Client: The target is the RES domain-containing protein from Terrihabitans soli, and the binder is an antibody Fv. Residues are numbered sequentially along each chain, with H: for heavy and L: for light.
Target sequence: MNTDQLIQSHPNPALLILRGVRLILKSRRRWTKGAMARDRFGETVMSYGSDASCFCLYGAVRRASDELGLTSYRSWAITSLNTAAGGCMITFNDREKTRHQDVIALLDRAIQEAA
Starting binder, heavy then light chain: VH: EVQLVESGGGLVQPGGSLRLSCAASGFTLSNYFIHWVRQAPGKGLEWVAVIGAGPPRTAYADSVKGRFTISADTSKNTAYLQMNSLRAEDTAVYYCARDTKDDAEILQYWGQGTLVTVSS VL: DIQMTQSPSSLSASVGDRVTITCRASQDIIFDLAWYQQKPGKAPKLLIYSADKLQSGVPSRFSGSGSGTDFTLTISSLQPEDFATYYCQQHLLSTATFGQGTKVEIK

The two are predicted to dock like this:
Amino acid sequence: MNTDQLIQSHPNPALLILRGVRLILKSRRRWTKGAMARDRFGETVMSYGSDASCFCLYGAVRRASDELGLTSYRSWAITSLNTAAGGCMITFNDREKTRHQDVIALLDRAIQEAA
Amino acid sequence: EVQLVESGGGLVQPGGSLRLSCAASGFTLSNYFIHWVRQAPGKGLEWVAVIGAGPPRTAYADSVKGRFTISADTSKNTAYLQMNSLRAEDTAVYYCARDTKDDAEILQYWGQGTLVTVSS
Amino acid sequence: DIQMTQSPSSLSASVGDRVTITCRASQDIIFDLAWYQQKPGKAPKLLIYSADKLQSGVPSRFSGSGSGTDFTLTISSLQPEDFATYYCQQHLLSTATFGQGTKVEIK
């Protein structure tokens, strides 16, 4: 499905990005702290690279928006995550106490609010 | 050539209304994000509002929420800022600006500005 | 909202000087920061986006650096046409807040 078809079939492009992030981060091994993306060896890599195997929230937003061709709506997806977090979602992701389940709960709140 | 031309500024009393226009040429307005940014005399830039490419994407600065409405008429390739309940602190040059393809908040093209003066 | 604070508010410099302007964000914005130049009576002009990417047609004496919360605009050798006010602006969120501006004046 190309970008134009995706926008026509779904009136909220930021919601599409958030759902993409939810899929990328659905398992603990796909989620990380302290880097936008890491390879299978744990080394920092670019979020758009084929060697990226796990992502932080911000990195996953970039990856999802790039793959969907919705980069113009990236900031709206990030704003939705900030609202759901009650603060900076980047800091939320990197807190020592944050667990993968907390990230999934945040995503589910943001998706529900955008729906 | 990409151009944005603002119009509709003028003198208005507090509590009054004005509608600003941003006429776009050289691109199709509905494919981009259009922002309004204002600058009070001798002051810095203040972001006001945005309308996004495709349906529907608007956001407003807290200082104007409930008073200002951004809209677009794709048949005229023109964006609008409806300003109601105007206050002295709304006095400014109002610019419209267009995004880049890559990011809705990177403001690549700007109009010349239109002056709004809110005074008794 | 993300607050953007510039330093200094103004500076005086001579042609040929190296000029450095800083911008601090109230929260982490990664590298989603743009710099604009504005001359009196004119609209702002985009110089740099994504912290360090030079906009097409902007002279190479302009450069940007930084990530997280602290960012810098550098003019390596100030030219007569560079006397202007400079603004930073975050482009992380859908609300595009600006810094208060830094005026660069002739000494």

Consultant: Everything we say about structure or binding here is calculated; none of it has been measured.

Client: What happens to binding if we go with H:Pro56Ile/L:Ile30Met/L:Ser94Asp? H:Pro56 has no lasting contact with the target. L:Ile30 sits against the target's Tyr58 and Ile90. L:Ser94 lies on the target's Trp76 and hydrogen-bonds Thr79 through both backbone and side chain.

Consultant: Predicted binding gets weaker, so the starting design remains the parent sequence. H:Ile56 finds the target's Ile7, L:Met30 adds Met36, and L:Asp94 keeps its bonds to Thr79. The one visible loss is H:Ala59's contact with Trp76. The contacts don't really explain the decline.

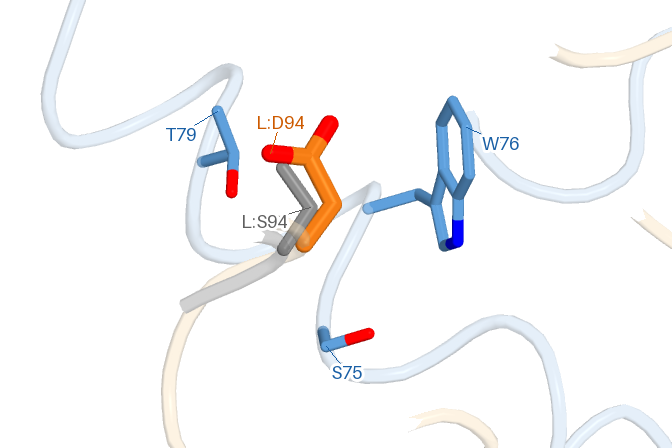
Close-up of L:Ser94Asp with target residues Ser75, Trp76 and Thr79; the old side chain is gray, the new one orange and the target's residues blue. Each close-up shows one of several predicted models, with close polar atoms joined by dashes; the description keeps to bonds found in a majority of the models.

Client: After the H:Ala104Gly/L:Asp32Glu mutations, is binding to the target going down? H:Ala104 only grazes the target's Ser72 and Trp76, while L:Asp32 hydrogen-bonds Tyr58 and forms a salt bridge with Arg62.

Consultant: No, it is predicted to go up, and this variant becomes the parent sequence. H:Gly104 now pairs backbone to backbone with the target's Ser72. L:Glu32 keeps both earlier contacts and adds a salt bridge to Arg74, probably because its side chain is longer. H:Arg57 also gains a hydrogen bond to the backbone of Pro11 and a contact with Pro13. The two mutations aren't separated, so neither gets sole credit.

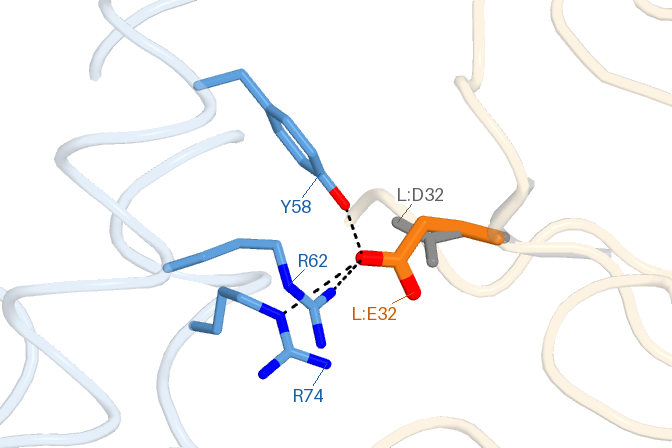
Close-up of L:Asp32Glu with target residues Tyr58, Arg62 and Arg74.

Client: If you tried H:Asp103Val/L:Phe31Leu/L:His91Phe/L:Leu92Phe, what outcome for binding would you anticipate? H:Asp103 has a salt bridge with the target's Arg74, L:Phe31 covers Met36 and Arg62, L:His91 just brushes Ser75, and L:Leu92 nestles among Tyr58, Ile78 and Ile90.

Consultant: A large predicted decline; the parent sequence stays. H:Val103 and L:Leu31 have no lasting target contact, while L:Phe91 and L:Phe92 touch what their predecessors did. The backbone pairing of H:Gly104 with Ser72 also disappears. Valine has no charge to offer Arg74, which likely hurts, but four mutations came together and the blame can't be divided.

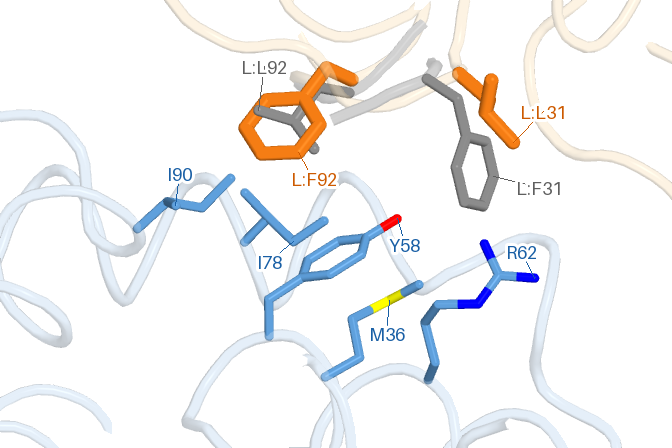
Close-up of L:Leu92Phe and L:Phe31Leu with target residues Met36, Tyr58, Arg62, Ile78 and Ile90.

Client: What happens to binding with H:Arg57Leu/L:Phe31Asp/L:Ser94Ala? H:Arg57 hydrogen-bonds the backbone of the target's Pro11 and lies along Pro13, Tyr73 and Trp76. L:Phe31 covers Met36 and Arg62, and L:Ser94 has its contacts with Trp76 and Thr79.

Consultant: Nothing much: it is predicted to be roughly unchanged, and the parent sequence stays. H:Leu57 keeps Tyr73 and Trp76 but gives up both prolines. L:Asp31 merely skims Tyr58 and Arg62. L:Ala94 loses the side-chain hydrogen bond but keeps the backbone one to Thr79. Several contacts vanish without a predicted penalty, and the contact list doesn't say why.

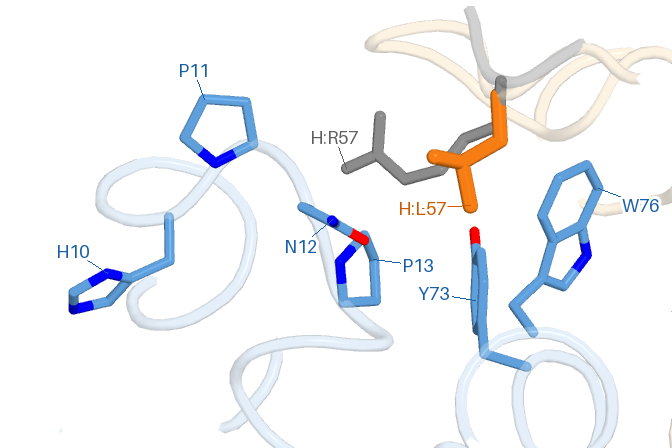
Close-up of H:Arg57Leu with target residues His10, Pro11, Asn12, Pro13, Tyr73 and Trp76.

Client: After L:Asp28Met/L:Ile30Met/L:Glu32Phe/L:Leu93Asn, does binding go down? L:Asp28 rests on the target's Ile90, L:Ile30 on Tyr58 and Ile90, and L:Leu93 on Ile78. L:Glu32 bonds to Tyr58, Arg62 and Arg74.

Consultant: Yes, by a large margin in the prediction, so the parent sequence stays. The model can't settle on how this variant would sit on the target, which leaves no new contacts to interpret. Phenylalanine at L:32 can't replace an acid's charge opposite two arginines, a plausible contributor, though all four mutations arrived together.

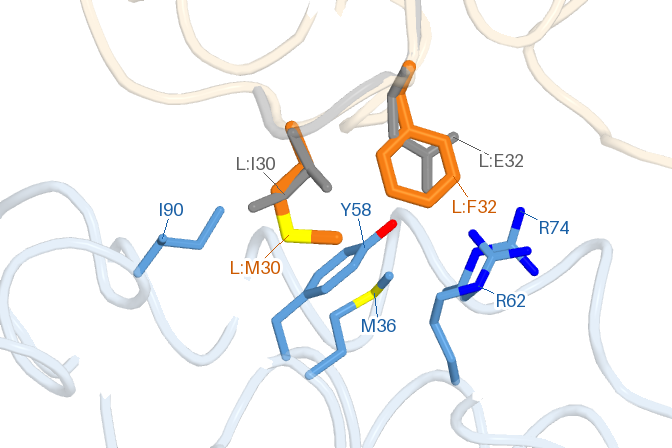
Close-up of L:Glu32Phe and L:Ile30Met, the variant laid onto the earlier design's pose, with target residues Met36, Tyr58, Arg62, Arg74 and Ile90.

Client: If you tried H:Phe33His/H:Lys101Glu, what would you anticipate? H:Phe33 lies against the target's Ser72, Tyr73 and Trp76, and H:Lys101 has a salt bridge with Asp4.

Consultant: Essentially no change in predicted binding; the parent sequence stays. H:His33 keeps all three neighbors and adds a hydrogen bond to Trp76, as a ring that is both aromatic and polar can. H:Glu101 loses the salt bridge, as its like charge would suggest, and only skims Thr71 and Ser72. H:Arg57 also lets go of Pro11, Pro13 and Tyr73. Gains and losses may cancel.

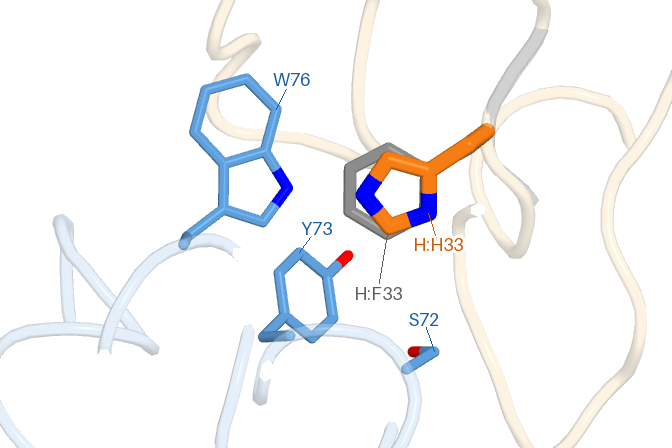
Close-up of H:Phe33His with target residues Ser72, Tyr73 and Trp76.

Client: What happens if we go with H:Phe33His/H:Pro55Ala/H:Arg57Leu/L:Ser94Ala? The parent sequence still has H:Phe33 on Ser72, Tyr73 and Trp76, H:Pro55 on the target's Pro11, H:Arg57 along Pro11, Pro13, Tyr73 and Trp76, and L:Ser94 at Trp76 and Thr79.

Consultant: Predicted binding improves, and this becomes the parent sequence. H:His33 again adds its bond to Trp76, H:Ala55 shifts to Pro13, H:Leu57 holds Tyr73 and Trp76, and L:Ala94 keeps Trp76 and the backbone bond to Thr79. Leucine may suit these aromatic neighbors because it is apolar. Only H:Pro55Ala is new among the four, but that doesn't prove it is responsible; the combination may matter.

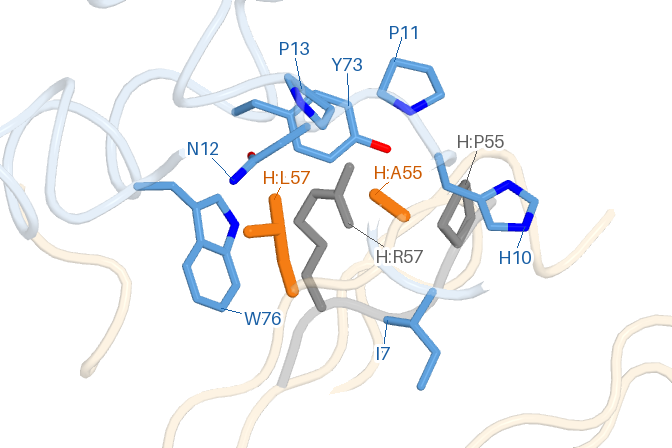
Close-up of H:Arg57Leu and H:Pro55Ala with target residues Ile7, His10, Pro11, Asn12, Pro13, Tyr73 and Trp76.

Client: After H:Leu57Arg/L:Ile30Ser/L:Phe31Asp, is binding going down? H:Leu57 touches the target's Tyr73 and Trp76, L:Ile30 touches Tyr58 and Ile90, and L:Phe31 touches Arg62.

Consultant: Yes, the prediction is weaker binding, and the parent sequence stays. H:Arg57 contacts Asn12 and Trp76 but not Tyr73. L:Ser30 keeps only Tyr58, and L:Asp31 just skims Tyr58 and Arg62. H:Asp102 also loses its backbone hydrogen bond to Thr71. The likely cost is the combined loss of apolar contact, not any one mutation.

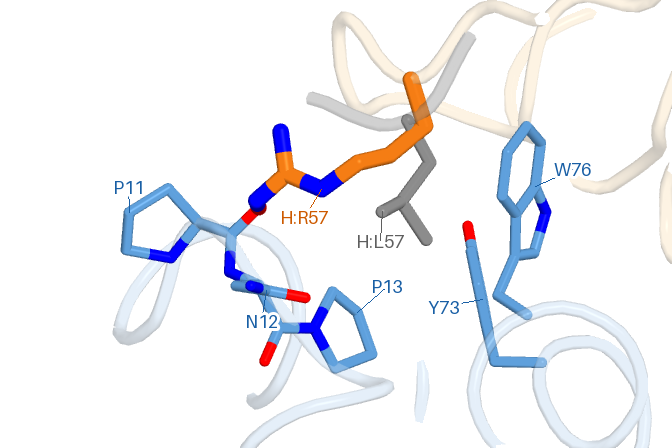
Close-up of H:Leu57Arg with target residues Pro11, Asn12, Pro13, Tyr73 and Trp76.

Client: If you tried L:Ile30Ala/L:Ala96Pro, what outcome would you anticipate? L:Ile30 covers the target's Tyr58 and Ile90; L:Ala96 has no steady target contact.

Consultant: Essentially no change is predicted, so the parent sequence stays. L:Ala30 keeps Tyr58 but is too small to hold Ile90, and L:Pro96 still touches nothing consistently. Elsewhere, L:Ala94 gains backbone pairing with Ser75, while L:Glu32 loses its salt bridge to Arg74. Those shifts may balance out.

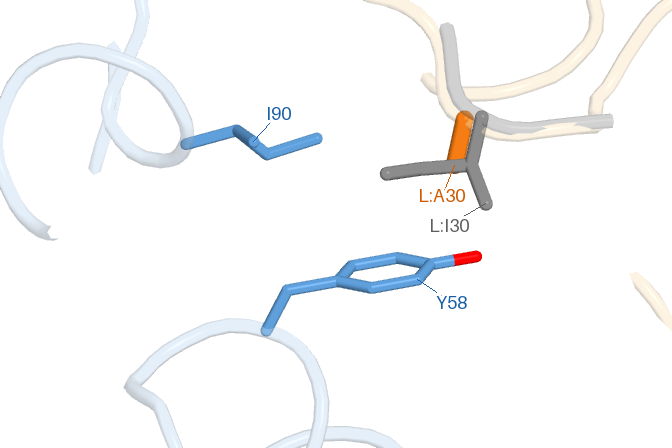
Close-up of L:Ile30Ala with target residues Tyr58 and Ile90.

Client: What happens to binding with H:Gly52Pro/H:Asp103Glu? H:Gly52 barely meets the target's Trp76, and H:Asp103 has its salt bridge with Arg74.

Consultant: It is predicted to stay about level, with the parent sequence retained. H:Pro52 now rests on Tyr73 and Trp76, but H:His33 loses its contacts with Trp76. H:Glu103 preserves the salt bridge, as expected when one acid replaces another.

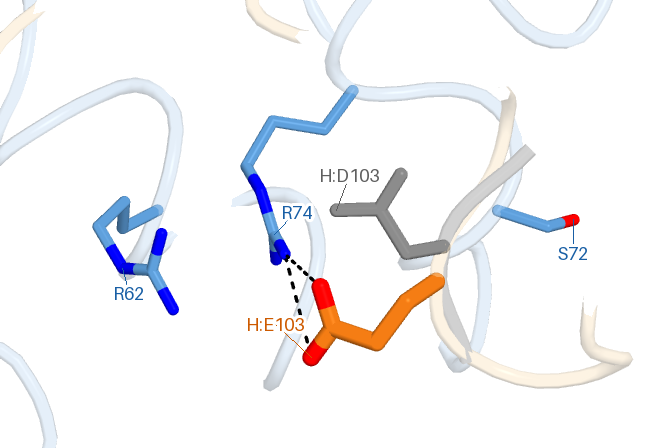
Close-up of H:Asp103Glu with target residues Arg62, Ser72 and Arg74.

Client: After H:His33Thr/H:Lys101Thr, does binding go down? H:His33 contacts Ser72, Tyr73 and Trp76 and hydrogen-bonds Trp76. H:Lys101 now only skims the target's Thr71 and Ser72.

Consultant: Yes, far down in the prediction; the parent sequence stays. H:Thr33 has only slight contact with Ser72 and Trp76, while H:Thr101 gains a backbone hydrogen bond to Thr71. L:Glu32 also loses Arg74. Threonine has no aromatic ring to set against Tyr73 and Trp76, the likeliest problem, though the pair was not split.

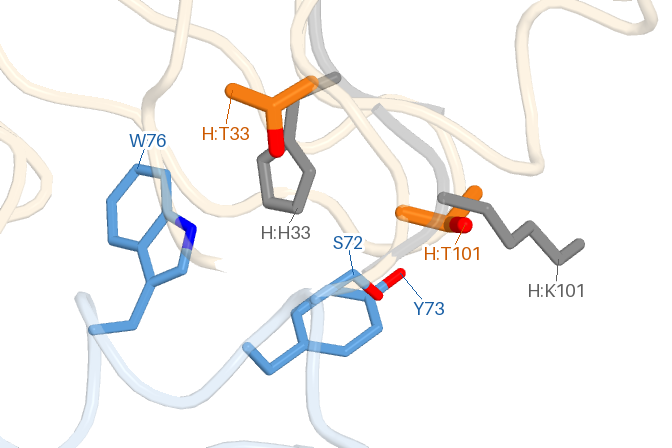
Close-up of H:His33Thr and H:Lys101Thr with target residues Ser72, Tyr73 and Trp76.

Client: If you tried H:Glu105Ser/L:Ile30Ala/L:Leu92Phe, what would you anticipate? H:Glu105 hydrogen-bonds the target's Ser75 and leans on it, L:Ile30 covers Tyr58 and Ile90, and L:Leu92 sits among Tyr58, Ile78 and Ile90.

Consultant: A predicted improvement, making this the parent sequence. H:Ser105 keeps the hydrogen bond, and L:Ala30 keeps Tyr58. L:Phe92 retains its neighbors and adds Met89, consistent with a larger apolar side chain. L:Leu93 also reaches Asn82, and L:Ala94 pairs with Ser75 through the backbone. The three contributions remain unseparated.

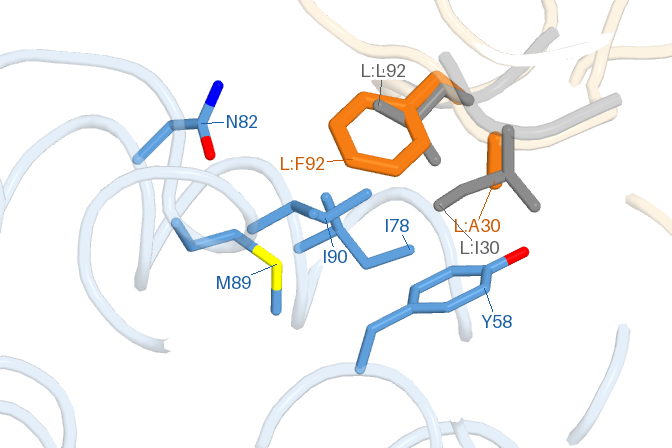
Close-up of L:Leu92Phe and L:Ile30Ala with target residues Tyr58, Ile78, Asn82, Met89 and Ile90.

Client: What happens if we go with H:Ser105Glu/L:Gln27Asn/L:Phe92Met? H:Ser105 hydrogen-bonds the target's Ser75. L:Gln27 hydrogen-bonds Asn82 and touches Cys88, while L:Phe92 covers Tyr58, Ile78, Met89 and Ile90.

Consultant: Predicted binding gets weaker, and the parent sequence stays. H:Glu105 still bonds to Ser75. L:Asn27, one carbon shorter, keeps Cys88 but loses Asn82, and L:Met92 holds only Tyr58 and Ile78. H:Gly104's pairing with Ser72 and L:Glu32's bridge to Arg74 go too. The lost light-chain contacts probably matter, but their shares are unknown.

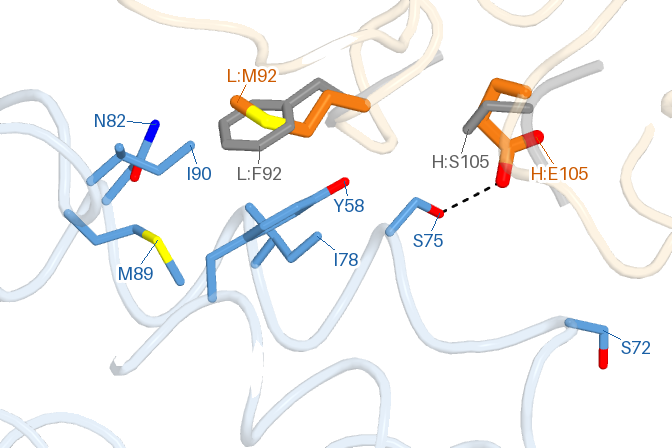
Close-up of L:Phe92Met and H:Ser105Glu with target residues Tyr58, Ser72, Ser75, Ile78, Asn82, Met89 and Ile90.

Client: After H:Ser105Gln/L:Phe31Asp, is binding going down? H:Ser105 has its hydrogen bond to the target's Ser75, and L:Phe31 covers Met36 and Arg62.

Consultant: No, it is predicted to stay level, and the parent sequence is kept. H:Gln105 holds the bond and adds surface contact with Ser75. L:Asp31 again only skims Tyr58 and Arg62. L:His91 and L:Phe92 gain backbone hydrogen bonds to Ser75 as L:Ala94 loses its pairing there, a possible trade.

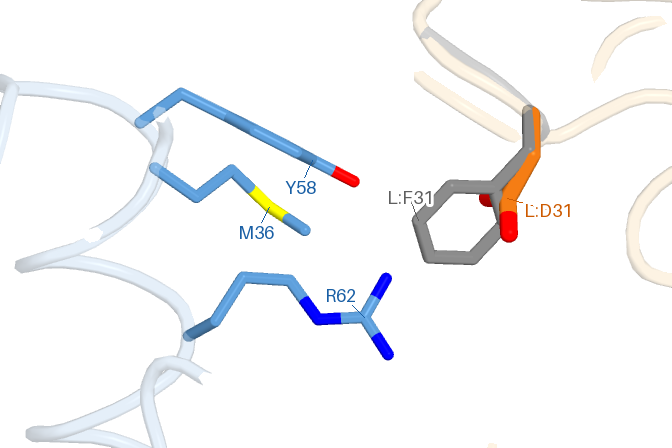
Close-up of L:Phe31Asp with target residues Met36, Tyr58 and Arg62.

Client: Which design is predicted best overall, and what does this target want from a binder?

Consultant: The best is the parent sequence set by H:Glu105Ser/L:Ile30Ala/L:Leu92Phe, which carries the earlier accepted mutations too. Its predicted gain over the starting design is large.
Best design, heavy then light chain: VH: EVQLVESGGGLVQPGGSLRLSCAASGFTLSNYHIHWVRQAPGKGLEWVAVIGAGAPLTAYADSVKGRFTISADTSKNTAYLQMNSLRAEDTAVYYCARDTKDDGSILQYWGQGTLVTVSS VL: DIQMTQSPSSLSASVGDRVTITCRASQDIAFELAWYQQKPGKAPKLLIYSADKLQSGVPSRFSGSGSGTDFTLTISSLQPEDFATYYCQQHFLATATFGQGTKVEIK

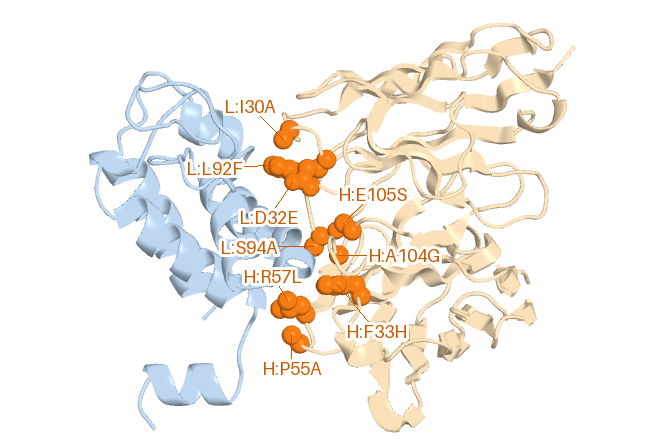
The whole final complex, with the target pale blue, the binder pale orange and the side chains that differ from the start shown as orange spheres.

Consultant: The predictions favor an aromatic residue at H:33, facing the target's Tyr73 and Trp76: phenylalanine and histidine both serve, while threonine appears in a much weaker variant. They favor acids opposite the target's arginines, at H:103 for Arg74 and at L:32 for Arg62 and Arg74. Aspartate and glutamate look interchangeable at H:103, and glutamate reaches further at L:32. Uncharged replacements at either position occur only in sharply weaker variants, always alongside other mutations.

L:92 calls for a bulky apolar side chain against Tyr58, Ile78 and Ile90. Phenylalanine covers the most, but it can't rescue a variant that loses contacts elsewhere. Next to it, L:30 can be as small as alanine; methionine and serine appear only in weaker combinations. Glutamine at L:27 reaches Asn82, which asparagine does not.

Other positions are more forgiving. H:105 bonds to Ser75 as serine, glutamine or glutamate, and L:31 tolerates aspartate in two of three combinations. Alanine suffices at L:94, where the backbone bonds to Thr79. At H:57, leucine and arginine both occur in good designs, so the preference is unsettled. Above all, avoid giving up the aromatic contact at H:33 or the acids facing the arginines, while remembering that no mutation here was tested alone.